# Fitting a nanobody to a greasy site on a DUF3617 family protein

How do you cover a largely hydrophobic surface while still satisfying the polar groups scattered through it? That was the problem at this site on a DUF3617 family protein from Kerstersia, where strands, helices and loops presented aliphatic and aromatic side chains alongside backbone groups available for hydrogen bonding. All structures and binding effects here were predicted by computation, and none was measured in a lab.

Target sequence (possibly a single domain): MKLSQFAVAASLAVLSSQGQAAQYPFADLQAFQGLENGLWHWTMTTQPRQPVIPDQDQRRCVDIARSLERAMQEIQKNAPQCAIQVQSDTAERAELSSQCPAMQIMPGIAVPAMQISYLVQRLGKNEIQVVATAPNFLTGSGNLSFRHQAQRLGACPQQ

Starting nanobody: QVQLVESGGGLVQAGGSLRLSCAASGFDSYIPYIRWYRQAPGKEREWVAAINSSGGSTYYADSVKGRFTISRDNAKNTVYLQMNSLKPEDTAVYYCNVLSLSGFLMPVQYWGQGTQVTVSA

The two are predicted to dock like this:
């Protein structure tokens, strides 16, 4: 089975996956204020490197509000078991966590319960980084981090 | 968007065979496992088989071991369940399920809509 997906929208979307009092609470995270629509460059890398999870390097036209909305809906639909909390929220930085209970793969084998931490950093007017970190269940020891970096390149090309 | 489409169900006599297919598309993250479940009328959904992302490991419920084989076709992004020596108790709706790890480390599940298998005595 191959990972054949682009995840620019998903990256921006997970940035908004918590704190939903009004369905779309990501507008309330200060670090997302003022991000502009346009052509965005998104990268994702893992630490430590995981050969089965290749780096991502994508360029996509992004509607910020729509992408955040879509991602929130996907998280609620497909990972409703995970409880998400905002620990802090500033213009430059947000810290969040997600508590996911254990999930059975098959009788006798499960993905263990996990606490996932998120660090959202606003690095510039149209530049944001999100690092997700959890215990590394792929190897059984240490942590696994996914680092997402997104930066606007400019307006979308006309068709 | 993520899409799982099962096919290959139908009516078959006891002792017969069917091959179910699950075509997977739209995934943007690591998929450690693809699984088959089934649900007979009036019963809870039960796990049937699993295959890991590399295809190197397969797993079966005791009730189907030796009769069912899970496999994958890398070129078609498709997982199969070959069902041989079918019995009336194999009658159920069969569901494809993807257990995935999102780009933000959350375990997520995706379900297909199911395909009916009916095994007549």
């Amino acid at each position: 089975m191959k990972l054949s997906q682009f995840a620019v929208a998903a990256s921006l979307a997970v940035l908004s996956s918590q704190g939903q009092a009004a369905q779309y609470p990501f507008a309330d995270l200060q670090a997302f204020q003022g991000l502009e629509n346009g052509l965005w460059h998104w990268t994702m890398t893992t630490q430590p490197r995981q050969p089965v999870i290749p780096d991502q390097d994508q360029r996509r036209c992004v509607d910020i509000a729509r992408s955040l909305e879509r991602a929130m809906q996907e998280i609620q639909k497909n990972a409703p078991q995970c409880a998400i909390q905002v620990q802090s929220d500033t213009a430059e930085r947000a810290e969040l966590s997600s508590q996911c209970p254990a999930m059975q793969i098959m009788p006798g084998i499960a993905v263990p319960a996990m606490q996932i931490s998120y660090l959202v950093q606003r690095l510039g007017k149209n530049e944001i980084q999100v690092v997700a970190t959890a215990p590394n269940f792929l190897t059984g020891s240490g942590n696994l981090s996914f680092r997402h970096q997104a930066q606007r390149l400019g307006a979308c090309p006309q068709q | 968007q993520v899409q799982l489409v099962e096919s290959g169900g139908g009516l078959v006599q006891a002792g017969g065979s069917l091959r179910l297919s699950c075509a997977a598309s739209g995934f943007d993250s690591y998929i450690p496992y693809i699984r088959w479940y089934r649900q007979a009328p009036g019963k809870e959904r039960e796990w049937v088989a699993a295959i890991n992302s590399s295809g190197g490991s397969t797993y079966y419920a005791d009730s189907v071991k030796g009769r069912f084989t899970i496999s994958r076709d890398n070129a078609k992004n498709t997982v199969y369940l070959q069902m041989n020596s079918l019995k009336p108790e194999d009658t159920a709706v069969y569901y494809c399920n993807v257990l995935s790890l999102s780009g933000f480390l959350m375990p997520v599940q995706y379900w297909g809509q199911g395909t009916q298998v009916t095994v007549s005595a």

Numbering is sequential along each chain and follows no antibody scheme. Mutations were always in the nanobody, and each round was compared with the baseline, the best design up to that point.

At the start, the nanobody's CDR3 lay across the target's strands and reached the helix bearing Asn78. Its Arg35 hydrogen-bonded to the backbone of target Gln104 and Ile105, while its Tyr33, Trp47 and Tyr59 gathered around target Met106.

## Round 1

Tyr30→Ile/Val108→Asn sharply reduced predicted binding. In CDR1, Tyr30 had rested on target Val52, Ile53 and Leu138, and in CDR3, Val108 had met target Asn78 and Ala79. The variant could not be placed reliably. Both mutations removed nonpolar surface, but their effects could not be separated.

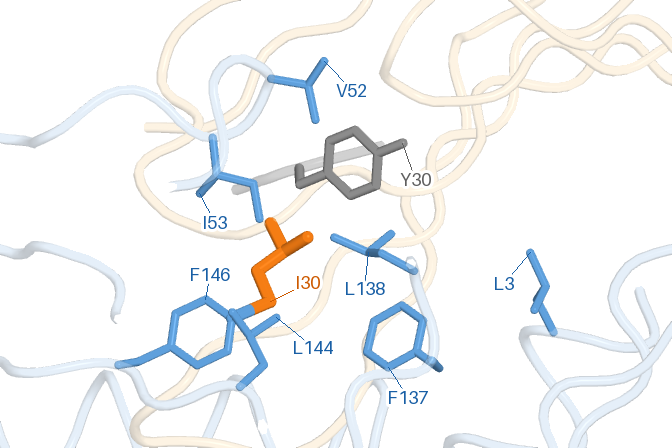
Tyr30→Ile near target Val52, Ile53 and Leu138, with the old side chain gray, the new one orange and target residues blue. The close-ups each come from a single predicted structure, whose polar contacts are dashed; the discussion ignores those that don't recur across predictions.

## Round 2

With Leu105→Gly/Gln109→Asn, predicted binding was essentially unchanged. CDR3's Leu105 had filled a pocket formed by target Ile116, Ala132, Thr133, Ala134, Leu144 and Phe146, which glycine only grazed. Asn109 lost glutamine's contact with target Met103 but kept the backbone hydrogen bond to target Asn78, which needs no particular side chain.

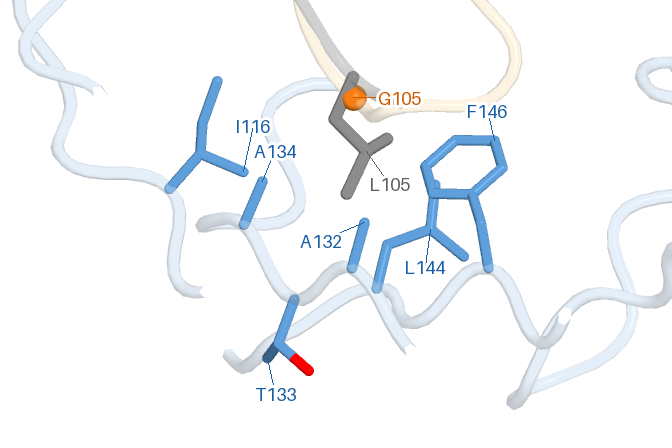
Leu105→Gly among target Ile116, Ala134, Leu144 and Phe146.

## Round 3

Phe27→Pro/Leu101→Phe made the design far less likely to bind, by the model, and left its position uncertain. Phe27 in CDR1 had made no lasting target contact, while Leu101 in CDR3 had leaned on target Phe137. Proline may have distorted CDR1, or the larger ring at 101 may have crowded the interface.

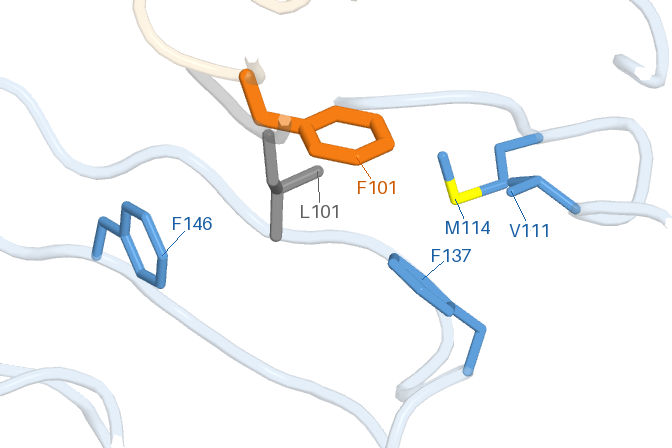
Leu101→Phe, overlaid on the earlier pose, near target Val111, Met114, Phe137 and Phe146.

## Round 4

Leu105→Gly alone left computed binding about level. The pocket contacts again faded to light touches, and the nanobody's Pro107 lost target Cys100. Removing such a well-surrounded leucine would normally be costly, and the contacts did not explain the tolerance.

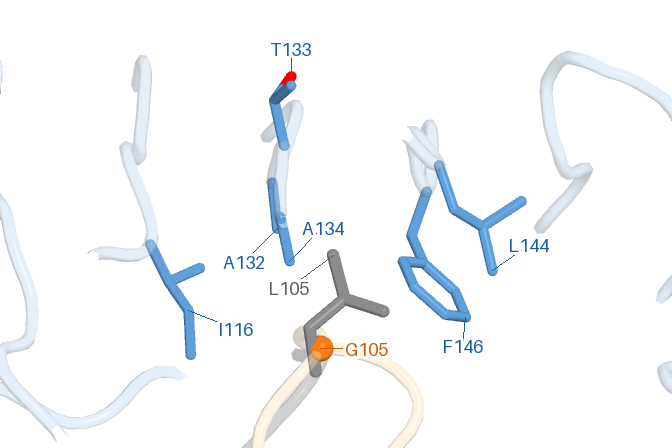
Leu105→Gly beside target Ile116, Ala132, Thr133 and Phe146.

## Round 5

Ser53→Asn made little difference to predicted affinity. Neither small polar residue at this CDR2 position engaged the target steadily, which probably accounted for the result. The nanobody's Tyr30 also lost target Leu138, at no evident cost.

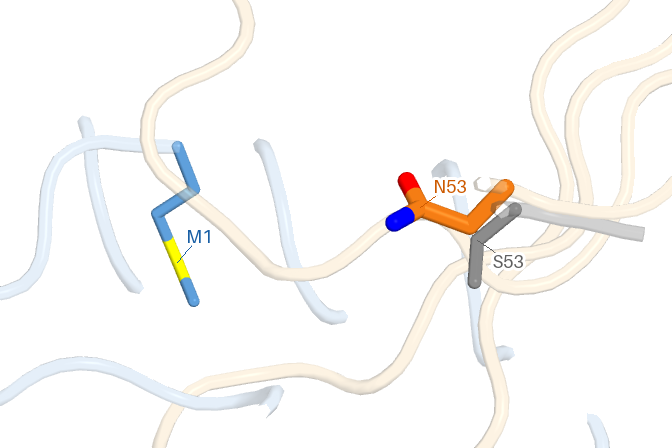
Ser53→Asn with target Met1.

## Round 6

After Gly103→Asp/Phe104→Asn, computed binding went down steeply and no dependable complex emerged. These CDR3 residues had made backbone hydrogen bonds to target His148 and Tyr118, respectively, and the phenylalanine ring had lain against target Tyr118 and Val130. Losing glycine's flexibility, adding a charge or removing the ring could each have been responsible.

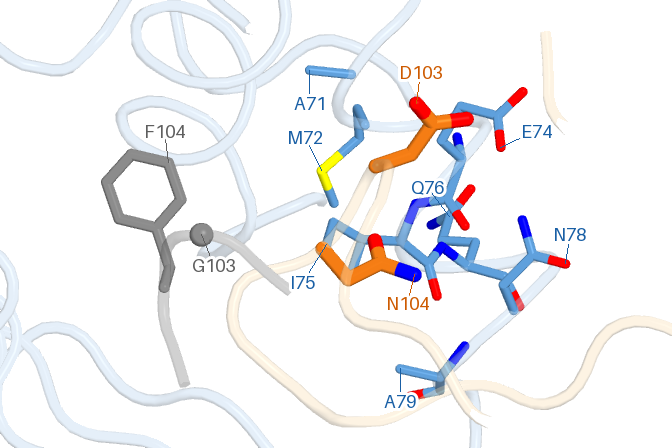
Gly103→Asp/Phe104→Asn, overlaid on the earlier pose, near target Met72, Glu74, Ile75 and Asn78.

## Round 7

Predicted binding held steady with Ser29→Tyr/Tyr33→Phe, both in CDR1. Ser29 had brushed target Leu3, whereas Tyr29 reached target Met44, and the nanobody's Phe104 picked up target Leu12. Phe33 kept tyrosine's contacts with target Ile105 and Met106, suggesting that the hydroxyl was dispensable. The starting design remained the baseline.

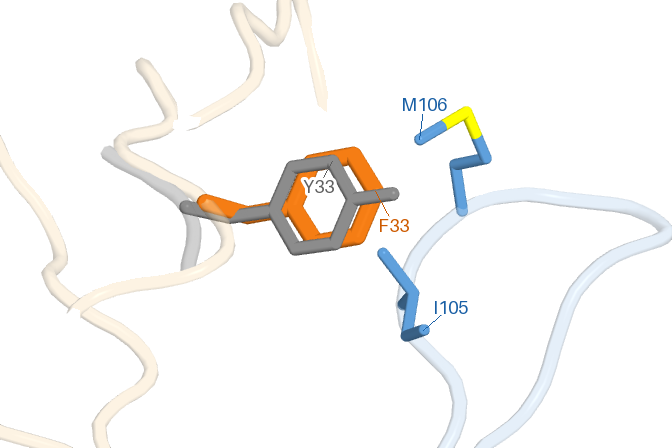
Tyr33→Phe against target Ile105 and Met106.

## Round 8

Pro107→Leu improved predicted binding and became the baseline. This CDR3 proline had contacted target Cys100 and Met103 and made a backbone hydrogen bond to target Gln81. Leucine kept Met103, gave up the other two and reached target Val111, while the nanobody's Met106 lost target Ile75. A longer, more flexible hydrophobic side chain plausibly suited the nonpolar Met103 and Val111 well enough to outweigh those losses.

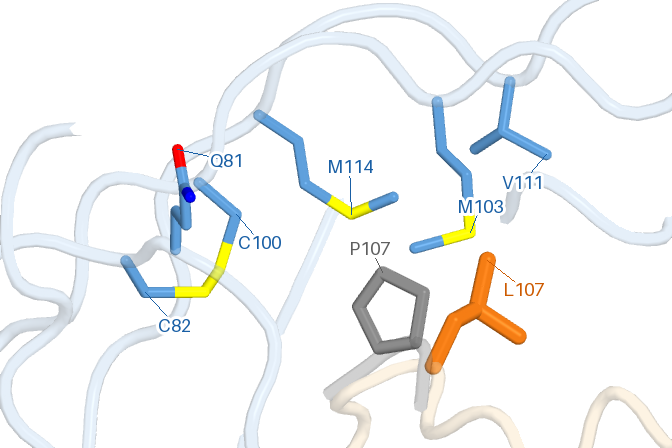
Pro107→Leu near target Gln81, Cys100, Met103 and Val111.

## Round 9

Val108→Thr had no appreciable effect on predicted affinity. In the new baseline, valine touched only target Asn78, and threonine added target Ala79. The two side chains have nearly the same branched shape, and this partly polar spot apparently accepted either.

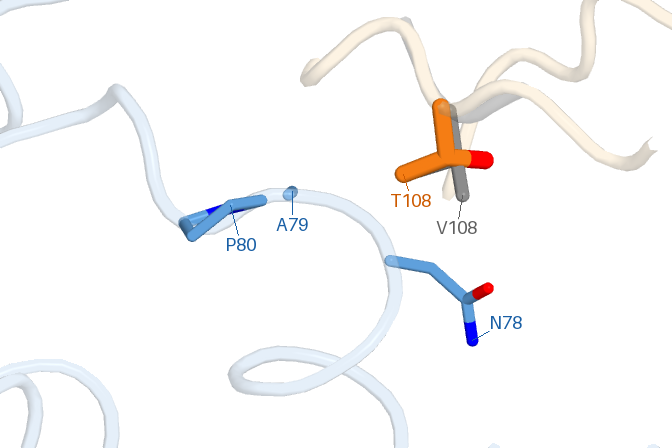
Val108→Thr beside target Asn78, Ala79 and Pro80.

## Round 10

Leu105→Gly/Gln109→Ser left the design about as likely to bind, by the model. Glycine once more vacated most of the pocket, and the nanobody's Phe104 lost target Val130. Gln109 had only skimmed target Asn78 in this baseline, and serine did likewise.

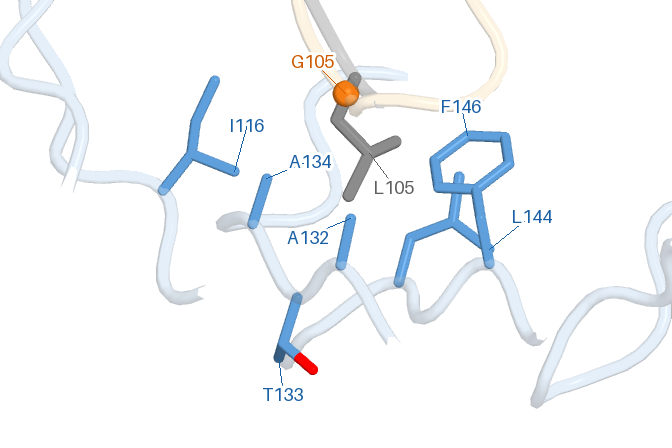
Leu105→Gly facing target Ile116, Ala134, Leu144 and Phe146.

## Round 11

Predicted affinity fell heavily with Val108→Thr/Gln109→Ser. Both original residues had been next to target Asn78, but the variant had no trustworthy placement to compare with them. Each mutation had appeared in a tolerated design, so the result pointed to a dependence on context.

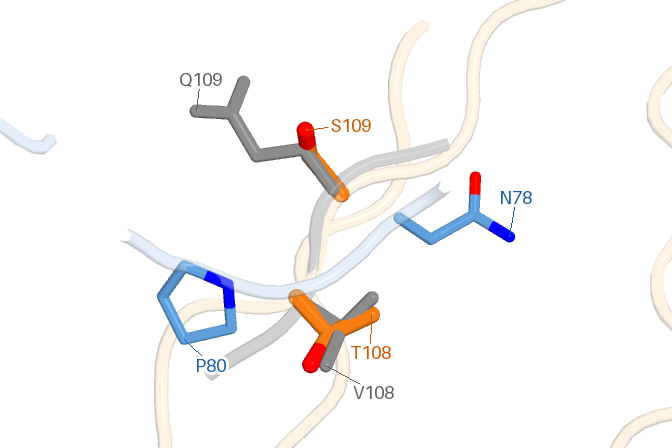
Val108→Thr/Gln109→Ser, overlaid on the earlier pose, near target Asn78 and Pro80.

## Round 12

Gln109→Ser by itself greatly reduced predicted binding, again without a well-defined complex. It was therefore sufficient to produce a drop like that of round 11. Glutamine's faint contact with target Asn78 explained neither this loss nor the tolerance of serine alongside Gly105.

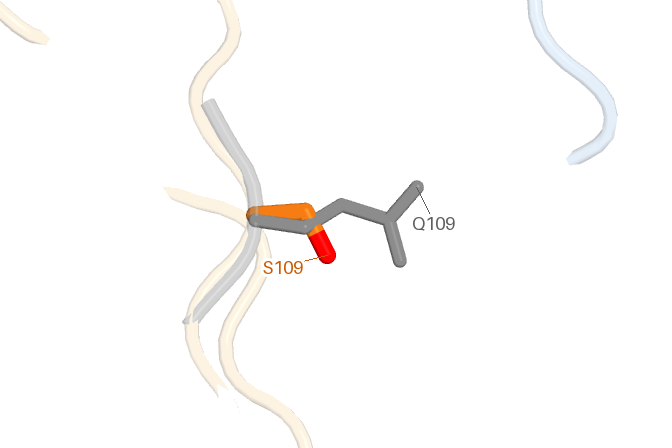
Gln109→Ser, overlaid on the earlier pose, with no target residue close enough to be drawn.

## Round 13

Met106→Pro/Gln109→Ser sent computed binding far down, and the model could not settle on an arrangement. CDR3's Met106 had been lightly touching target Cys82, Ser98, Cys100, Ile116 and Tyr118. Proline could have restricted the loop, but Ser109 alone had already caused a large drop, so proline's effect remained unknown.

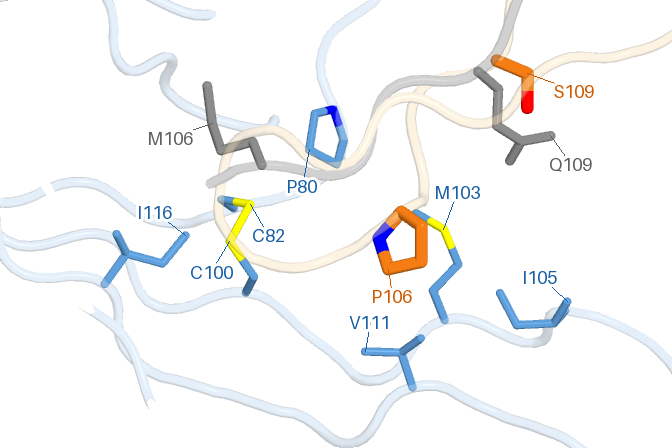
Met106→Pro/Gln109→Ser, overlaid on the earlier pose, near target Cys82, Cys100, Met103 and Ile116.

## Round 14

Predicted affinity rose with Pro32→Phe/Val108→Thr, and both mutations joined Leu107 in the baseline. Pro32 in CDR1 had made no consistent target contact, whereas phenylalanine reached the hydrophobic target residues Ile105, Phe137 and Leu138. Thr108 again added target Ala79 to its Asn78 contact. Since threonine alone had been neutral, the new ring was the likelier source of the gain, although it was never tested separately.

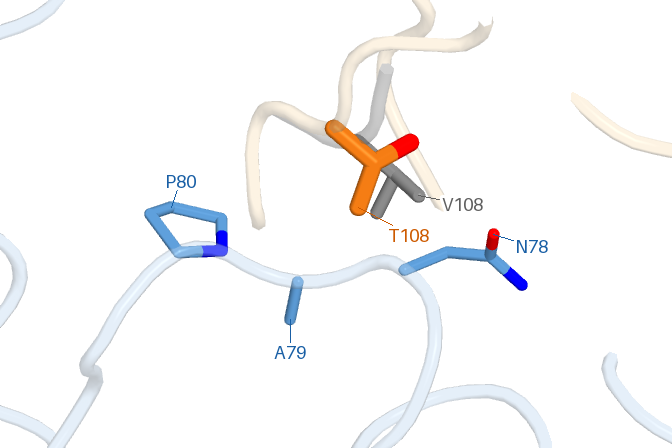
Val108→Thr next to target Asn78, Ala79 and Pro80.

## Round 15

Tyr30→Leu strongly reduced predicted binding. Tyrosine had spanned target Val52 and Ile53, but leucine retained only Ile53. Elsewhere in the nanobody, Phe32 lost target Ile105, Leu101 lost target Phe137, and Gly103 lost its hydrogen bond to target His148, though Phe104 gained target Phe26 and His148. The broad ring may have helped seat both loops, which would also fit the drop with Ile30 in round 1.

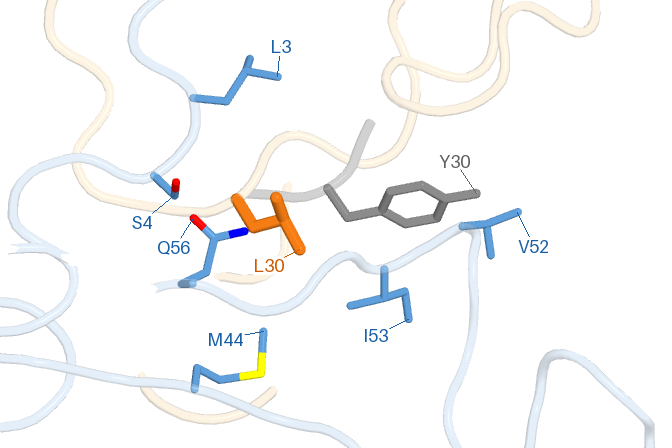
Tyr30→Leu near target Val52, Ile53 and Gln56.

## Round 16

Asp28→His/Gln109→Ser made the design more likely to bind, by the model, and both mutations were carried forward. In CDR1, Asp28 had contacted target Lys2, while histidine just grazed target Gln56. Gln109 had been resting on target Met103 in this baseline, and serine instead made a backbone-to-backbone hydrogen bond with target Asn78.

Within CDR3, Ser102 gained target Ile75 and Phe104 gained target Met72, while Thr108 lost target Ala79. A closer fit against that helix may have helped, but neither mutation could be credited individually, especially given serine's mixed history.

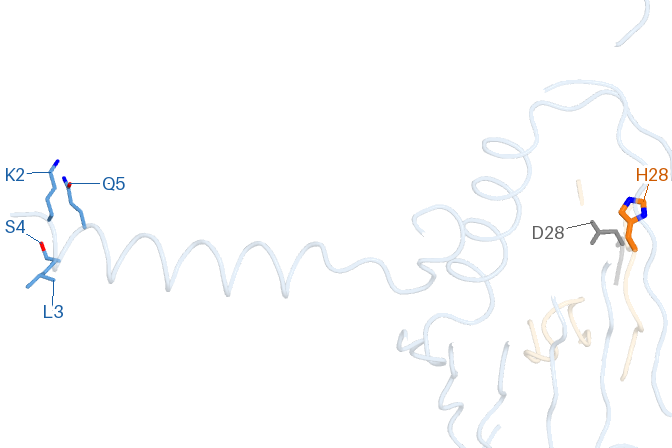
Asp28→His near target Lys2, Leu3, Ser4 and Gln5.

## Round 17

Computed binding dropped a long way with Leu105→Lys/Tyr110→Thr, and the nanobody shifted on the target. Lys105 left the leucine's pocket and met target Glu74. At the end of CDR3, Tyr110 had hydrogen-bonded to that glutamate and lain against target Asn78, but threonine held neither. The nanobody's Ser102 and Phe104 lost their helix contacts, with Phe104 regaining target Val130.

A pocket that tolerated glycine might still reject a charge, although the loss of the tyrosine could equally have caused the drop.

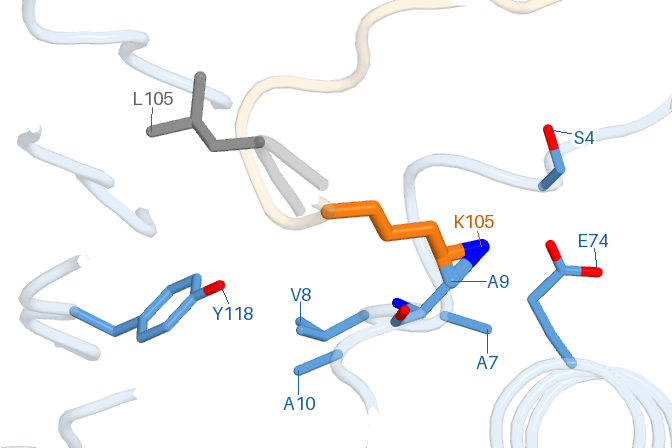
Leu105→Lys, with the old binder overlaid on the new pose, near target Ala7, Val8, Glu74 and Tyr118.

## Round 18

With Ser102→Tyr, predicted affinity fell substantially. Tyrosine kept serine's contact with target Ile75 and added target Ala10. However, the nanobody's Phe104 traded target Met72 and Ile75 for Val130, and its Met106 lost target Ile84, while its Thr108 regained target Ala79. The bulky ring probably displaced its CDR3 neighbours from a better fit.

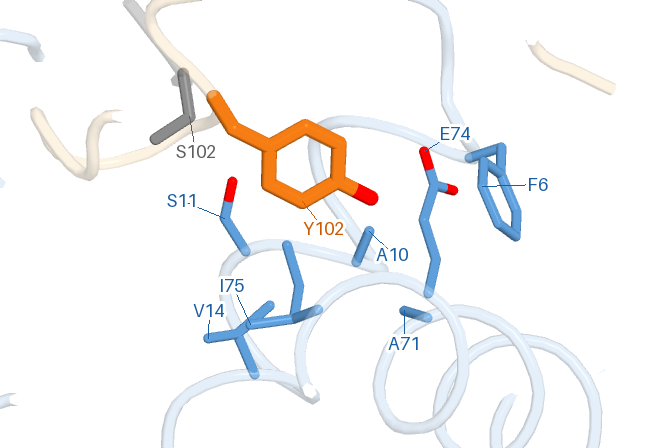
Ser102→Tyr near target Ala10, Ala71, Glu74 and Ile75.

## The final design and the target's preferences

The best design came from round 16 and carried Asp28→His/Pro32→Phe/Pro107→Leu/Val108→Thr/Gln109→Ser. Its predicted binding was much improved over the start, and its interface was modelled with confidence.

Final nanobody: QVQLVESGGGLVQAGGSLRLSCAASGFHSYIFYIRWYRQAPGKEREWVAAINSSGGSTYYADSVKGRFTISRDNAKNTVYLQMNSLKPEDTAVYYCNVLSLSGFLMLTSYWGQGTQVTVSA

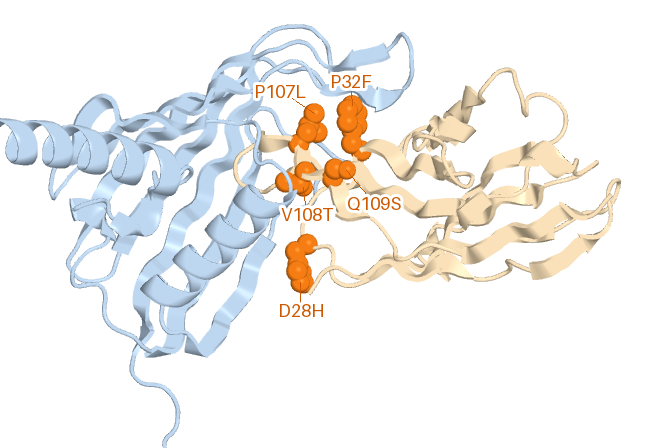
The final complex, with the target pale blue, the nanobody pale orange and the side chains that differ from the start as orange spheres.

The predictions favored broad hydrophobic coverage from two loops. In CDR1, that meant tyrosine at 30 over target Val52 and Ile53, phenylalanine at 32 against target Phe137 and Leu138, and either aromatic tried at 33 against target Ile105 and Met106. In CDR3, it meant leucine at 107 for target Met103 and Val111, and a small residue at 102 beside Phe104, whose ring met target Met72, Ile75 and Tyr118.

The modelled polar anchors were the nanobody's Arg35 to the backbone of target Gln104 and Ile105, its Tyr110 to target Glu74, and its backbone at 103, 104 and 109 to target His148, Tyr118 and Asn78, respectively. None of these bonds was tested in isolation. Nanobody position 105 accepted leucine or glycine, and position 108 valine or threonine.

The clearest things to avoid, by the model, were an aliphatic replacement for the nanobody's Tyr30 and a bulky ring at its position 102. Charged or polar replacements at 103 to 105 also looked risky, though they were only tried in pairs. Serine at 109 appeared in both favored and strongly disfavored designs, so it would need checking in each new background.